The target is a bacterial peptidase A2 domain-containing protein.

Target sequence: MKISVPFKKLGPDDIQRPWLPVTIINPHAGKKIKILGLIDTGADECALPSYYASILGHSLKSGFKKVINTGNGRTIAYSHTVKIIVGNFVIQKTLIDFMPKLSVPLLGMKSFLANFVLTIDYRRQILTLRK

Starting nanobody, numbered sequentially along the chain: QVQLQESGGGLVQAGGSLRLSCAASRSVYSFNLMNWYRQPPGMQRELVATIPKFASPNYADSVKGRFTISRDRARNTVYLQMNSLKPEDTGVYYCNAEWSSWMSPNKKNYWGQGTQVTVSS

Here is the predicted structure of the unmutated complex.
Amino acid sequence: MKISVPFKKLGPDDIQRPWLPVTIINPHAGKKIKILGLIDTGADECALPSYYASILGHSLKSGFKKVINTGNGRTIAYSHTVKIIVGNFVIQKTLIDFMPKLSVPLLGMKSFLANFVLTIDYRRQILTLRK
Amino acid sequence: QVQLQESGGGLVQAGGSLRLSCAASRSVYSFNLMNWYRQPPGMQRELVATIPKFASPNYADSVKGRFTISRDRARNTVYLQMNSLKPEDTGVYYCNAEWSSWMSPNKKNYWGQGTQVTVSS
Repeated sequence: MKISVPFKKLGPDDIQRPWLPVTIINPHAGKKIKILGLIDTGADECALPSYYASILGHSLKSGFKKVINTGNGRTIAYSHTVKIIVGNFVIQKTLIDFMPKLSVPLLGMKSFLANFVLTIDYRRQILTLRK
Repeated sequence: QVQLQESGGGLVQAGGSLRLSCAASRSVYSFNLMNWYRQPPGMQRELVATIPKFASPNYADSVKGRFTISRDRARNTVYLQMNSLKPEDTGVYYCNAEWSSWMSPNKKNYWGQGTQVTVSS
């Protein structure tokens, strides 16, 4: 089983990037949001802008608080348990980070990418996920 | 400088429909968030609908299933389709856009002038 999506350009002056549509679900409240997340092998965890937490029915600051190192220095994150759906694959009860200063959803290693064989084909501009 | 201009408000009977438009001077896909707020008479301004750049739309519980937010790239416009209108939906509706870089402590917010929606019994 596999999922293949082409790279996307999200504006006329942007470059083609490996954006992946996924659904994030709060397993307790049942609330969900469909996102377009950037594949980020440099991120330890998936990270979402913090305003997504309220959409999902999480109280942001009740999550586990931690400090994340970024390219712009250190920042604060709050971890919450979610379910992640991509195509027909389901990742149950994984922790992701909600970050007040982040404006773009990132799909990181531990909570998401490590579940798959990831292929980024820059020549064909295709990303592929396989189990 | 970003400019937002709302249109499409007016008087409508309960059960009716209106479509609000928010024309932007920049691409509506360049903002992290595009929002509709409303201010009912004598009440504080409240968030009605949001469309994040990288996520599906989200709605206040009071309007779910009746209101739909959308973007039109070709017209640089955000819409709010309002169906099954109730007198409680009466108020001034404001378009709002938020911009920031991917990791930024300073966000910029832009507001339209507002458009009046009046729903009569």

All structures and binding effects described here are computed, and none has been tested experimentally.

## Round 1: Pro105→Asp

Pro105, in the binder's CDR3 loop, rests against target Lys101. In the Pro105→Asp variant, predicted recognition of the target is improved over the starting design. Aspartate keeps the contact and adds a salt bridge to the lysine, which probably explains the gain. This variant becomes the current lead.

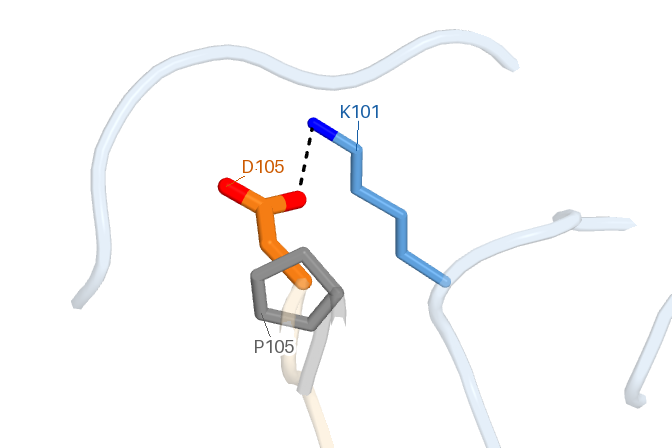
Pro105→Asp beside target Lys101, with the old side chain gray, the new one orange and target residues blue. The close-ups each come from a single predicted structure, whose polar contacts are dashed; the text counts only contacts that most of the models share.

## Round 2: Ser56→Asp

Ser56 in CDR2 pairs backbone to backbone with target Lys34, a strand residue, and its hydroxyl also bonds to that backbone. The model gives impaired binding for Ser56→Asp. Backbone pairing survives, but the side-chain bond is lost, and aspartate lies against the lysine without forming a salt bridge. The site appears to need a hydrogen-bond donor more than a complementary charge.

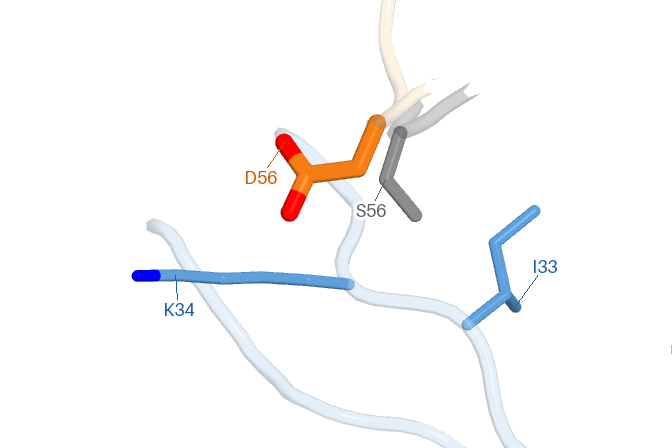
Ser56→Asp with target Ile33 and Lys34.

## Round 3: Trp102→Arg

Trp102 in CDR3 contacts target Arg17, Trp19, Leu38 and Val104, and pairs with the backbone of target Ser103. Following Trp102→Arg, the binder is expected to bind less tightly than the current lead. Arginine gains a salt bridge to target Asp40 and stays bonded to Ser103, but of the packing partners only Val104 remains. The ion pair apparently cannot replace the indole's broad surface.

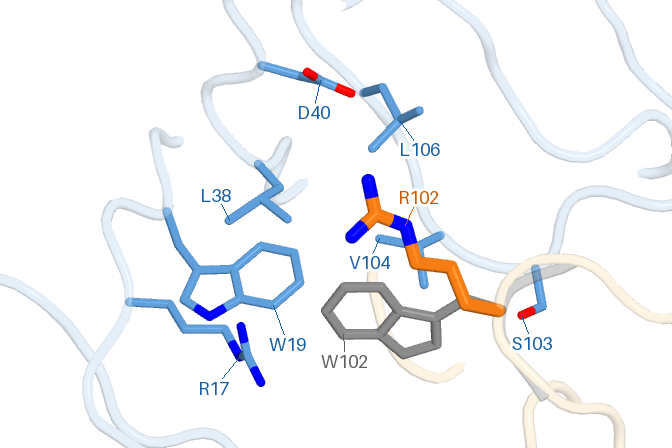
Trp102→Arg among target Arg17, Trp19, Leu38, Asp40, Ser103 and Val104.

## Round 4: Lys107→Trp

Lys107 in CDR3 donates a hydrogen bond to the backbone of target Pro100. In the Lys107→Trp variant, predicted recognition is far poorer than in the current lead. The complex cannot be modeled reliably, so the cause is uncertain. A bulky, rigid ring may be unable to fit where the flexible lysine reaches its partner.

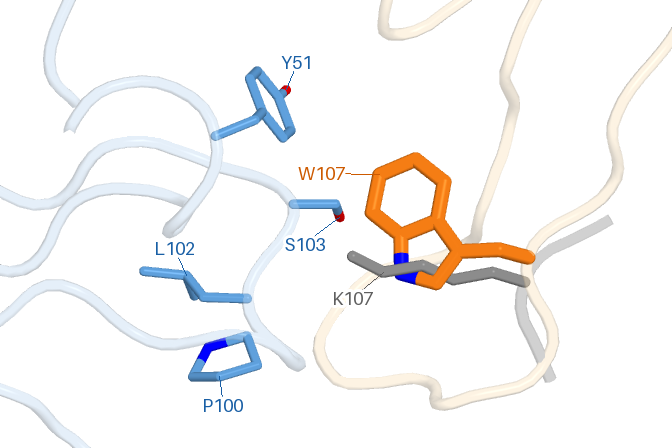
Lys107→Trp near target Tyr51, Pro100, Leu102 and Ser103.

## Round 5: Ser104→Thr

Ser104 in CDR3 forms a backbone hydrogen bond with target Lys101. Modeling of Ser104→Thr indicates impaired binding. The bond disappears, threonine only grazes Lys101, and binder Met103 also loses contact with that lysine. Branching close to the main chain may push this part of the loop out of alignment.

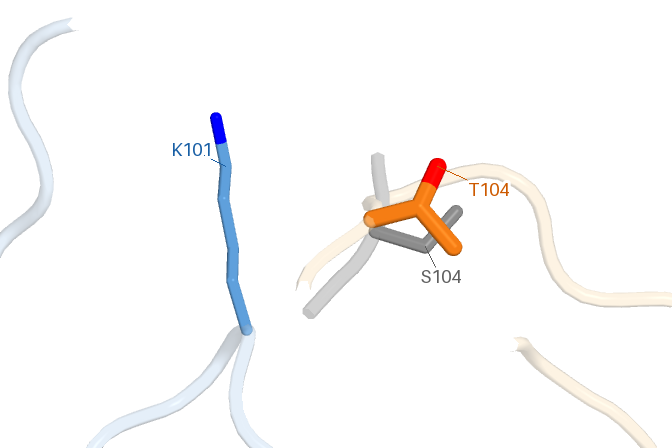
Ser104→Thr beside target Lys101.

## Round 6: Ser56→Ile

Binder Ser56 holds the backbone of target Lys34 through both its main chain and its hydroxyl. Following Ser56→Ile, the binder is predicted to bind far less tightly. No dependable binding arrangement emerges. Like aspartate, isoleucine lacks the hydroxyl, and its branched bulk may also obstruct the backbone pairing.

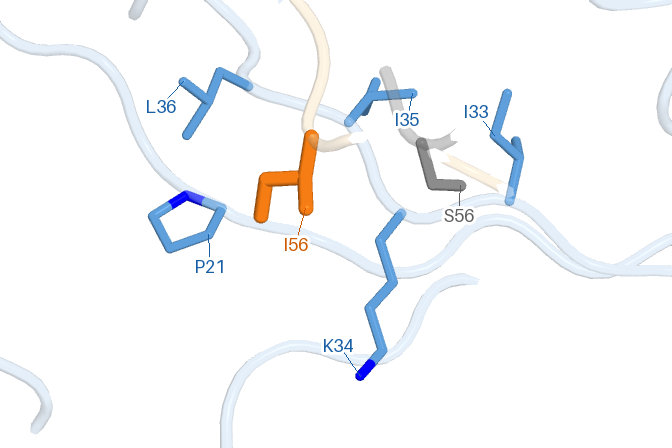
Ser56→Ile near target Ile33, Lys34, Ile35 and Leu36.

## Round 7: Ser27→Glu

Ser27 in CDR1 makes only glancing contact with target Pro12. In the Ser27→Glu variant, computed recognition is about equal to that of the current lead. Glutamate brushes target Gly11 and Pro12, neither of which offers a charged partner, so it seems to add little. Ser27 stays.

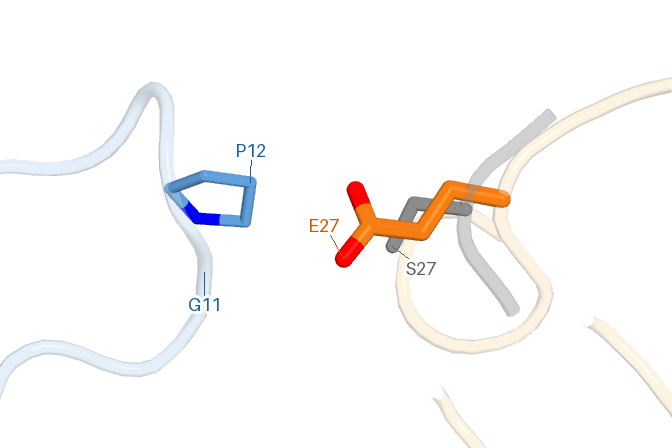
Ser27→Glu beside target Gly11 and Pro12.

## Round 8: Ser104→Lys

Binder Ser104 links CDR3 to the backbone of target Lys101. For Ser104→Lys, the model reports impaired binding. The new lysine finds no stable contact with the target, and binder Trp102 separates from target Trp19. Both a branched and a long replacement have now broken the backbone bond, suggesting that the loop needs a small residue here.

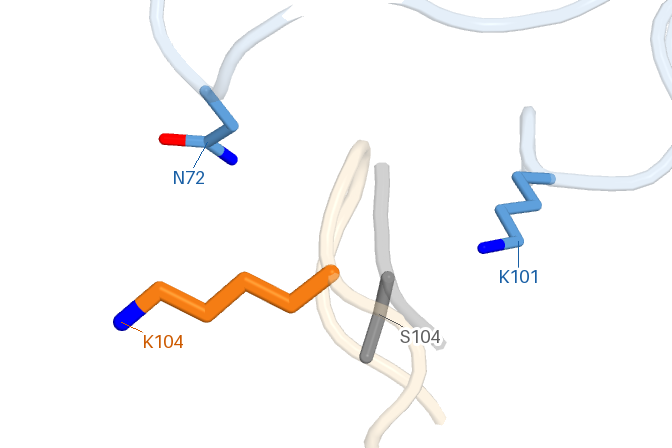
Ser104→Lys near target Asn72 and Lys101.

## Round 9: Ser101→Arg

Ser101 in CDR3 uses its backbone to hydrogen-bond with target Ser103. Following Ser101→Arg, the binder is expected to bind more tightly than the current lead. Arginine keeps the same bond and adds no other, so the contacts do not explain the gain. Arg101 joins Asp105 in the current lead.

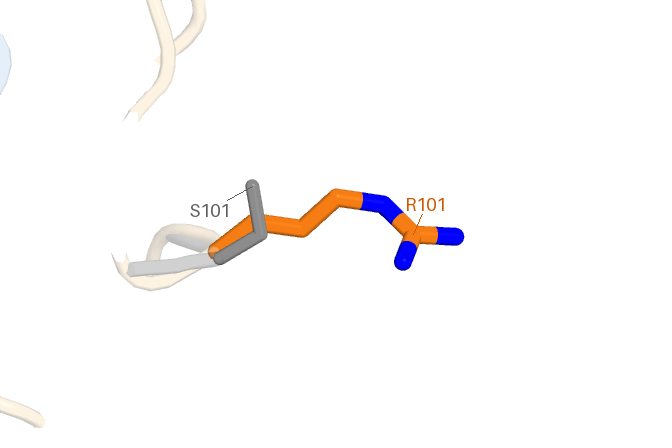
Ser101→Arg, with no target residue close enough to be drawn.

## Round 10: Trp102→Leu

Binder Trp102 lies against target Arg17, Trp19, Leu38 and Val104 while bonding to Ser103. In the Trp102→Leu variant, predicted recognition is much poorer than in the current lead. Leucine retains only the Val104 contact and the backbone pairing with Ser103. Binder Ser100 gains a bond to target Ser103, but binder Asn32 and Met103 lose packing against target Ser103 and Met99, respectively. Taken with the arginine result, this suggests that the site needs a large, flat ring, and that hydrophobicity alone is insufficient.

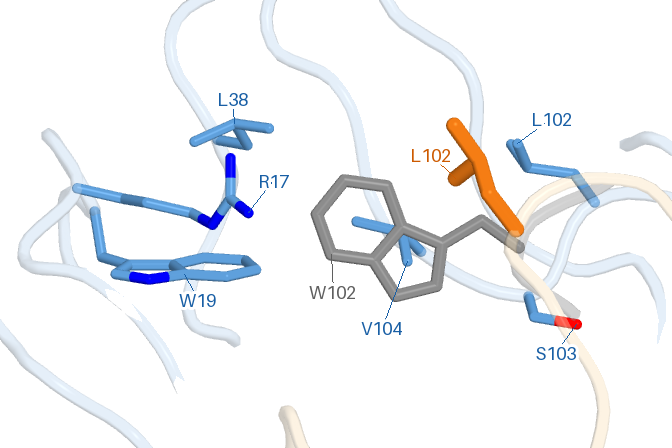
Trp102→Leu among target Arg17, Trp19, Leu38, Ser103 and Val104.

## Round 11: Phe54→His

Phe54 in CDR2 contacts target Leu10, Trp19, Val104 and Pro105, and pairs with the backbone of Leu36. The model gives improved binding for Phe54→His. Histidine keeps all these contacts except Leu10. Binder Lys53 now meets target Leu10 and forms a salt bridge with Asp14, while binder Ser27 settles against target Pro12 and binder Trp102 leaves target Trp19. The smaller ring may let the target's Leu10–Asp14 loop sit closer. His54 is carried into the current lead.

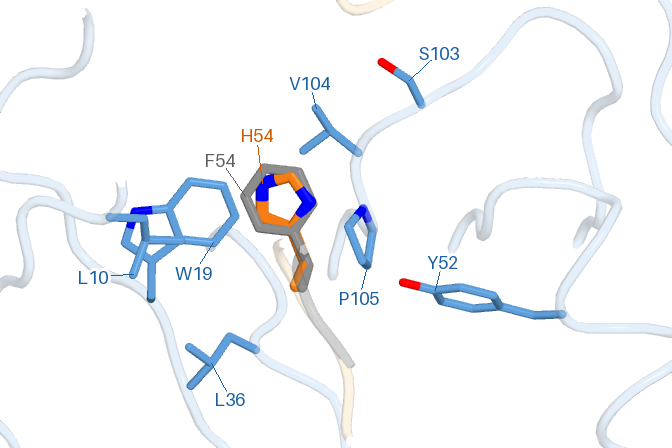
Phe54→His among target Leu10, Trp19, Leu36, Val104 and Pro105.

## Round 12: Asn32→His

Asn32 in CDR1 touches target Ser103 and hydrogen-bonds to it. Following Asn32→His, the binder is predicted to bind about as tightly as the current lead. Histidine keeps the packing but loses the bond. New contacts, from binder Ser56 to target Lys34 and from binder Arg73 to the backbone of target Leu10, may compensate. Asn32 is retained.

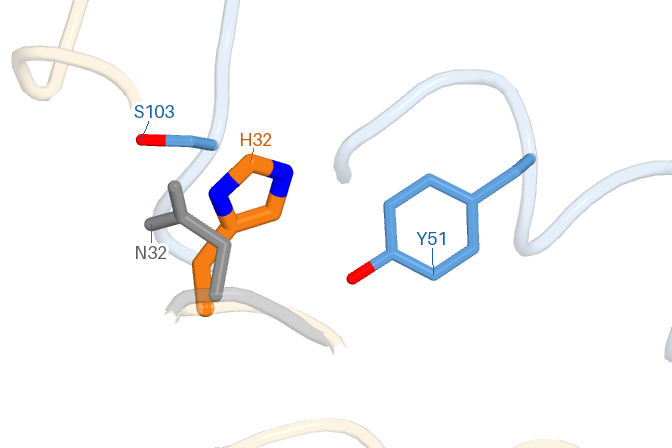
Asn32→His near target Tyr51 and Ser103.

## Round 13: Tyr29→Asn

Tyr29 in CDR1 skims target Leu10, Gly11 and Pro12. In the Tyr29→Asn variant, computed recognition is poorer than in the current lead. Asparagine makes the same faint contacts, but the salt bridge between binder Lys53 and target Asp14 disappears. Tyrosine may act indirectly by supporting the neighboring loops, although the contacts leave the cause open.

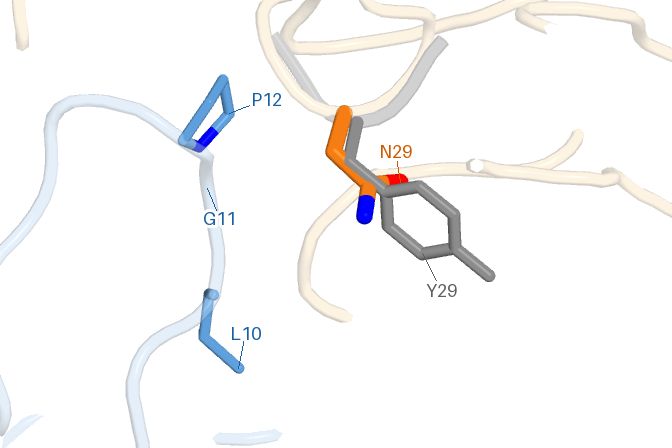
Tyr29→Asn beside target Leu10, Gly11 and Pro12.

## Round 14: Lys53→Leu

Lys53 in CDR2 lies against target Leu10 and forms a salt bridge with Asp14. Modeling of Lys53→Leu shows essentially unaltered binding, and lysine stays. Leucine keeps the Leu10 contact without the bridge, while binder Ser30 gains contact with target Pro12 and binder Pro52 loses target Tyr52. The bridge therefore seems dispensable, and is unlikely by itself to explain the results of rounds 11 and 13.

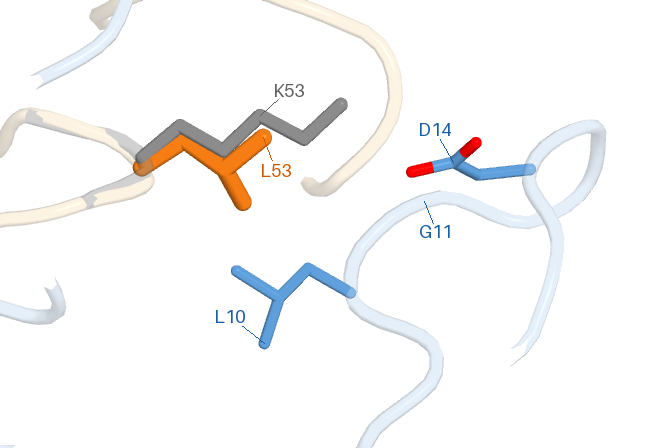
Lys53→Leu near target Leu10, Gly11 and Asp14.

## Round 15: Ser56→Lys

In the current lead, Ser56 still bonds to the backbone of target Lys34 through its main chain and hydroxyl. Following Ser56→Lys, the binder is expected to bind less tightly. Only the main-chain pairing remains. Acidic, hydrophobic and basic replacements have all lowered predicted binding, which points to the value of a short donor placed exactly where the target backbone can accept it.

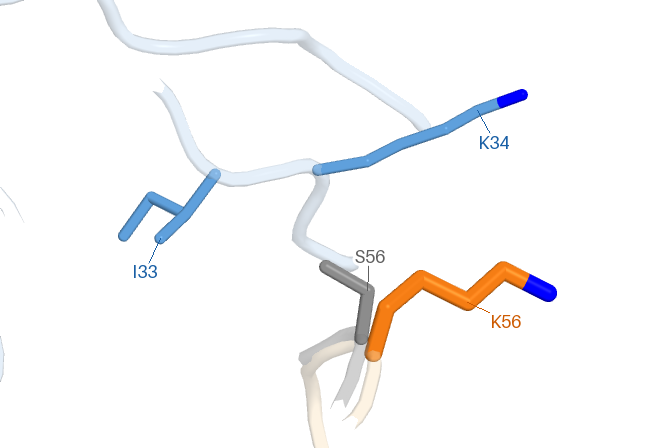
Ser56→Lys with target Ile33 and Lys34.

## Round 16: Met103→Tyr

Met103 in CDR3 contacts target Met99, Lys101 and Leu102. In the Met103→Tyr variant, predicted recognition roughly matches that of the current lead. Tyrosine keeps only the Leu102 contact, suggesting that this position tolerates different packing by a large side chain. Methionine is retained.

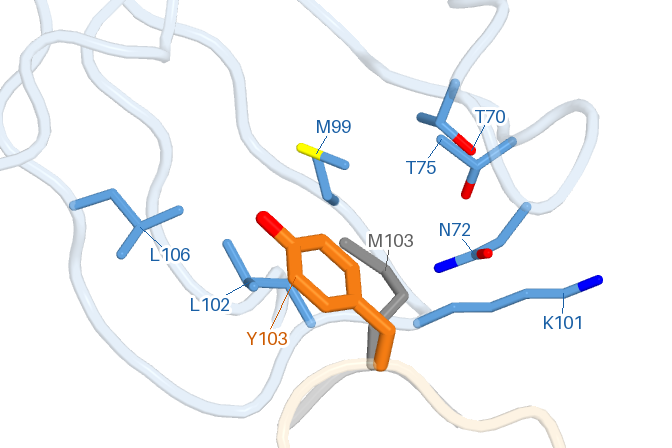
Met103→Tyr near target Met99, Lys101 and Leu102.

## The resulting design

The best design combines Pro105→Asp + Ser101→Arg + Phe54→His. It is predicted to bind far better than the starting nanobody, and its interface is modeled with confidence.

Final sequence: QVQLQESGGGLVQAGGSLRLSCAASRSVYSFNLMNWYRQPPGMQRELVATIPKHASPNYADSVKGRFTISRDRARNTVYLQMNSLKPEDTGVYYCNAEWSRWMSDNKKNYWGQGTQVTVSS

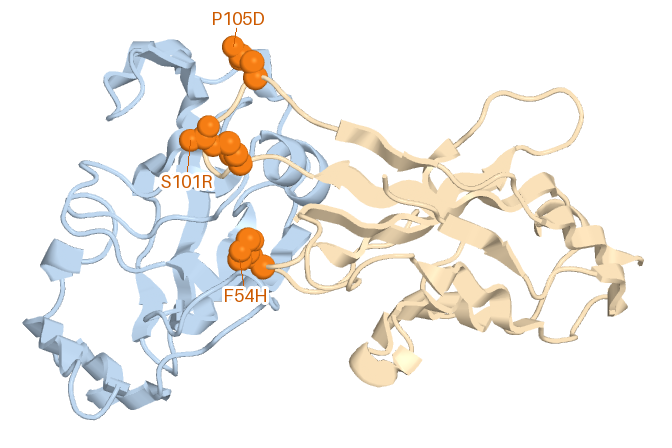
The final complex, with the target pale blue, the binder pale orange and the side chains changed from the start as orange spheres.

## What this target wants

The predictions favor backbone pairing along two stretches of the target: CDR2 against Lys34–Leu36, and CDR3 against Lys101–Ser103. Serine suits binder positions 56 and 104, the first apparently for its hydroxyl and the second for its small size. Binder Leu33, Pro52, Ala55 and Asn58 cover the target helix bearing Tyr51, Tyr52 and Ile55, though their importance is untested.

The models prefer tryptophan at binder position 102, against target Arg17, Leu38 and Val104, and histidine over phenylalanine at 54, against target Trp19, Val104 and Pro105. They also favor aspartate at 105 to pair with target Lys101, and lysine at 107 to reach the backbone of target Pro100. Arginine at 101 and tyrosine at 29 are preferred for less evident reasons. Binder positions 27, 32, 53 and 103 each tolerate the one alternative tried.

The predictions argue against enlarging either key serine, placing a bulky ring at 107, or giving up the indole at 102, even in exchange for a salt bridge.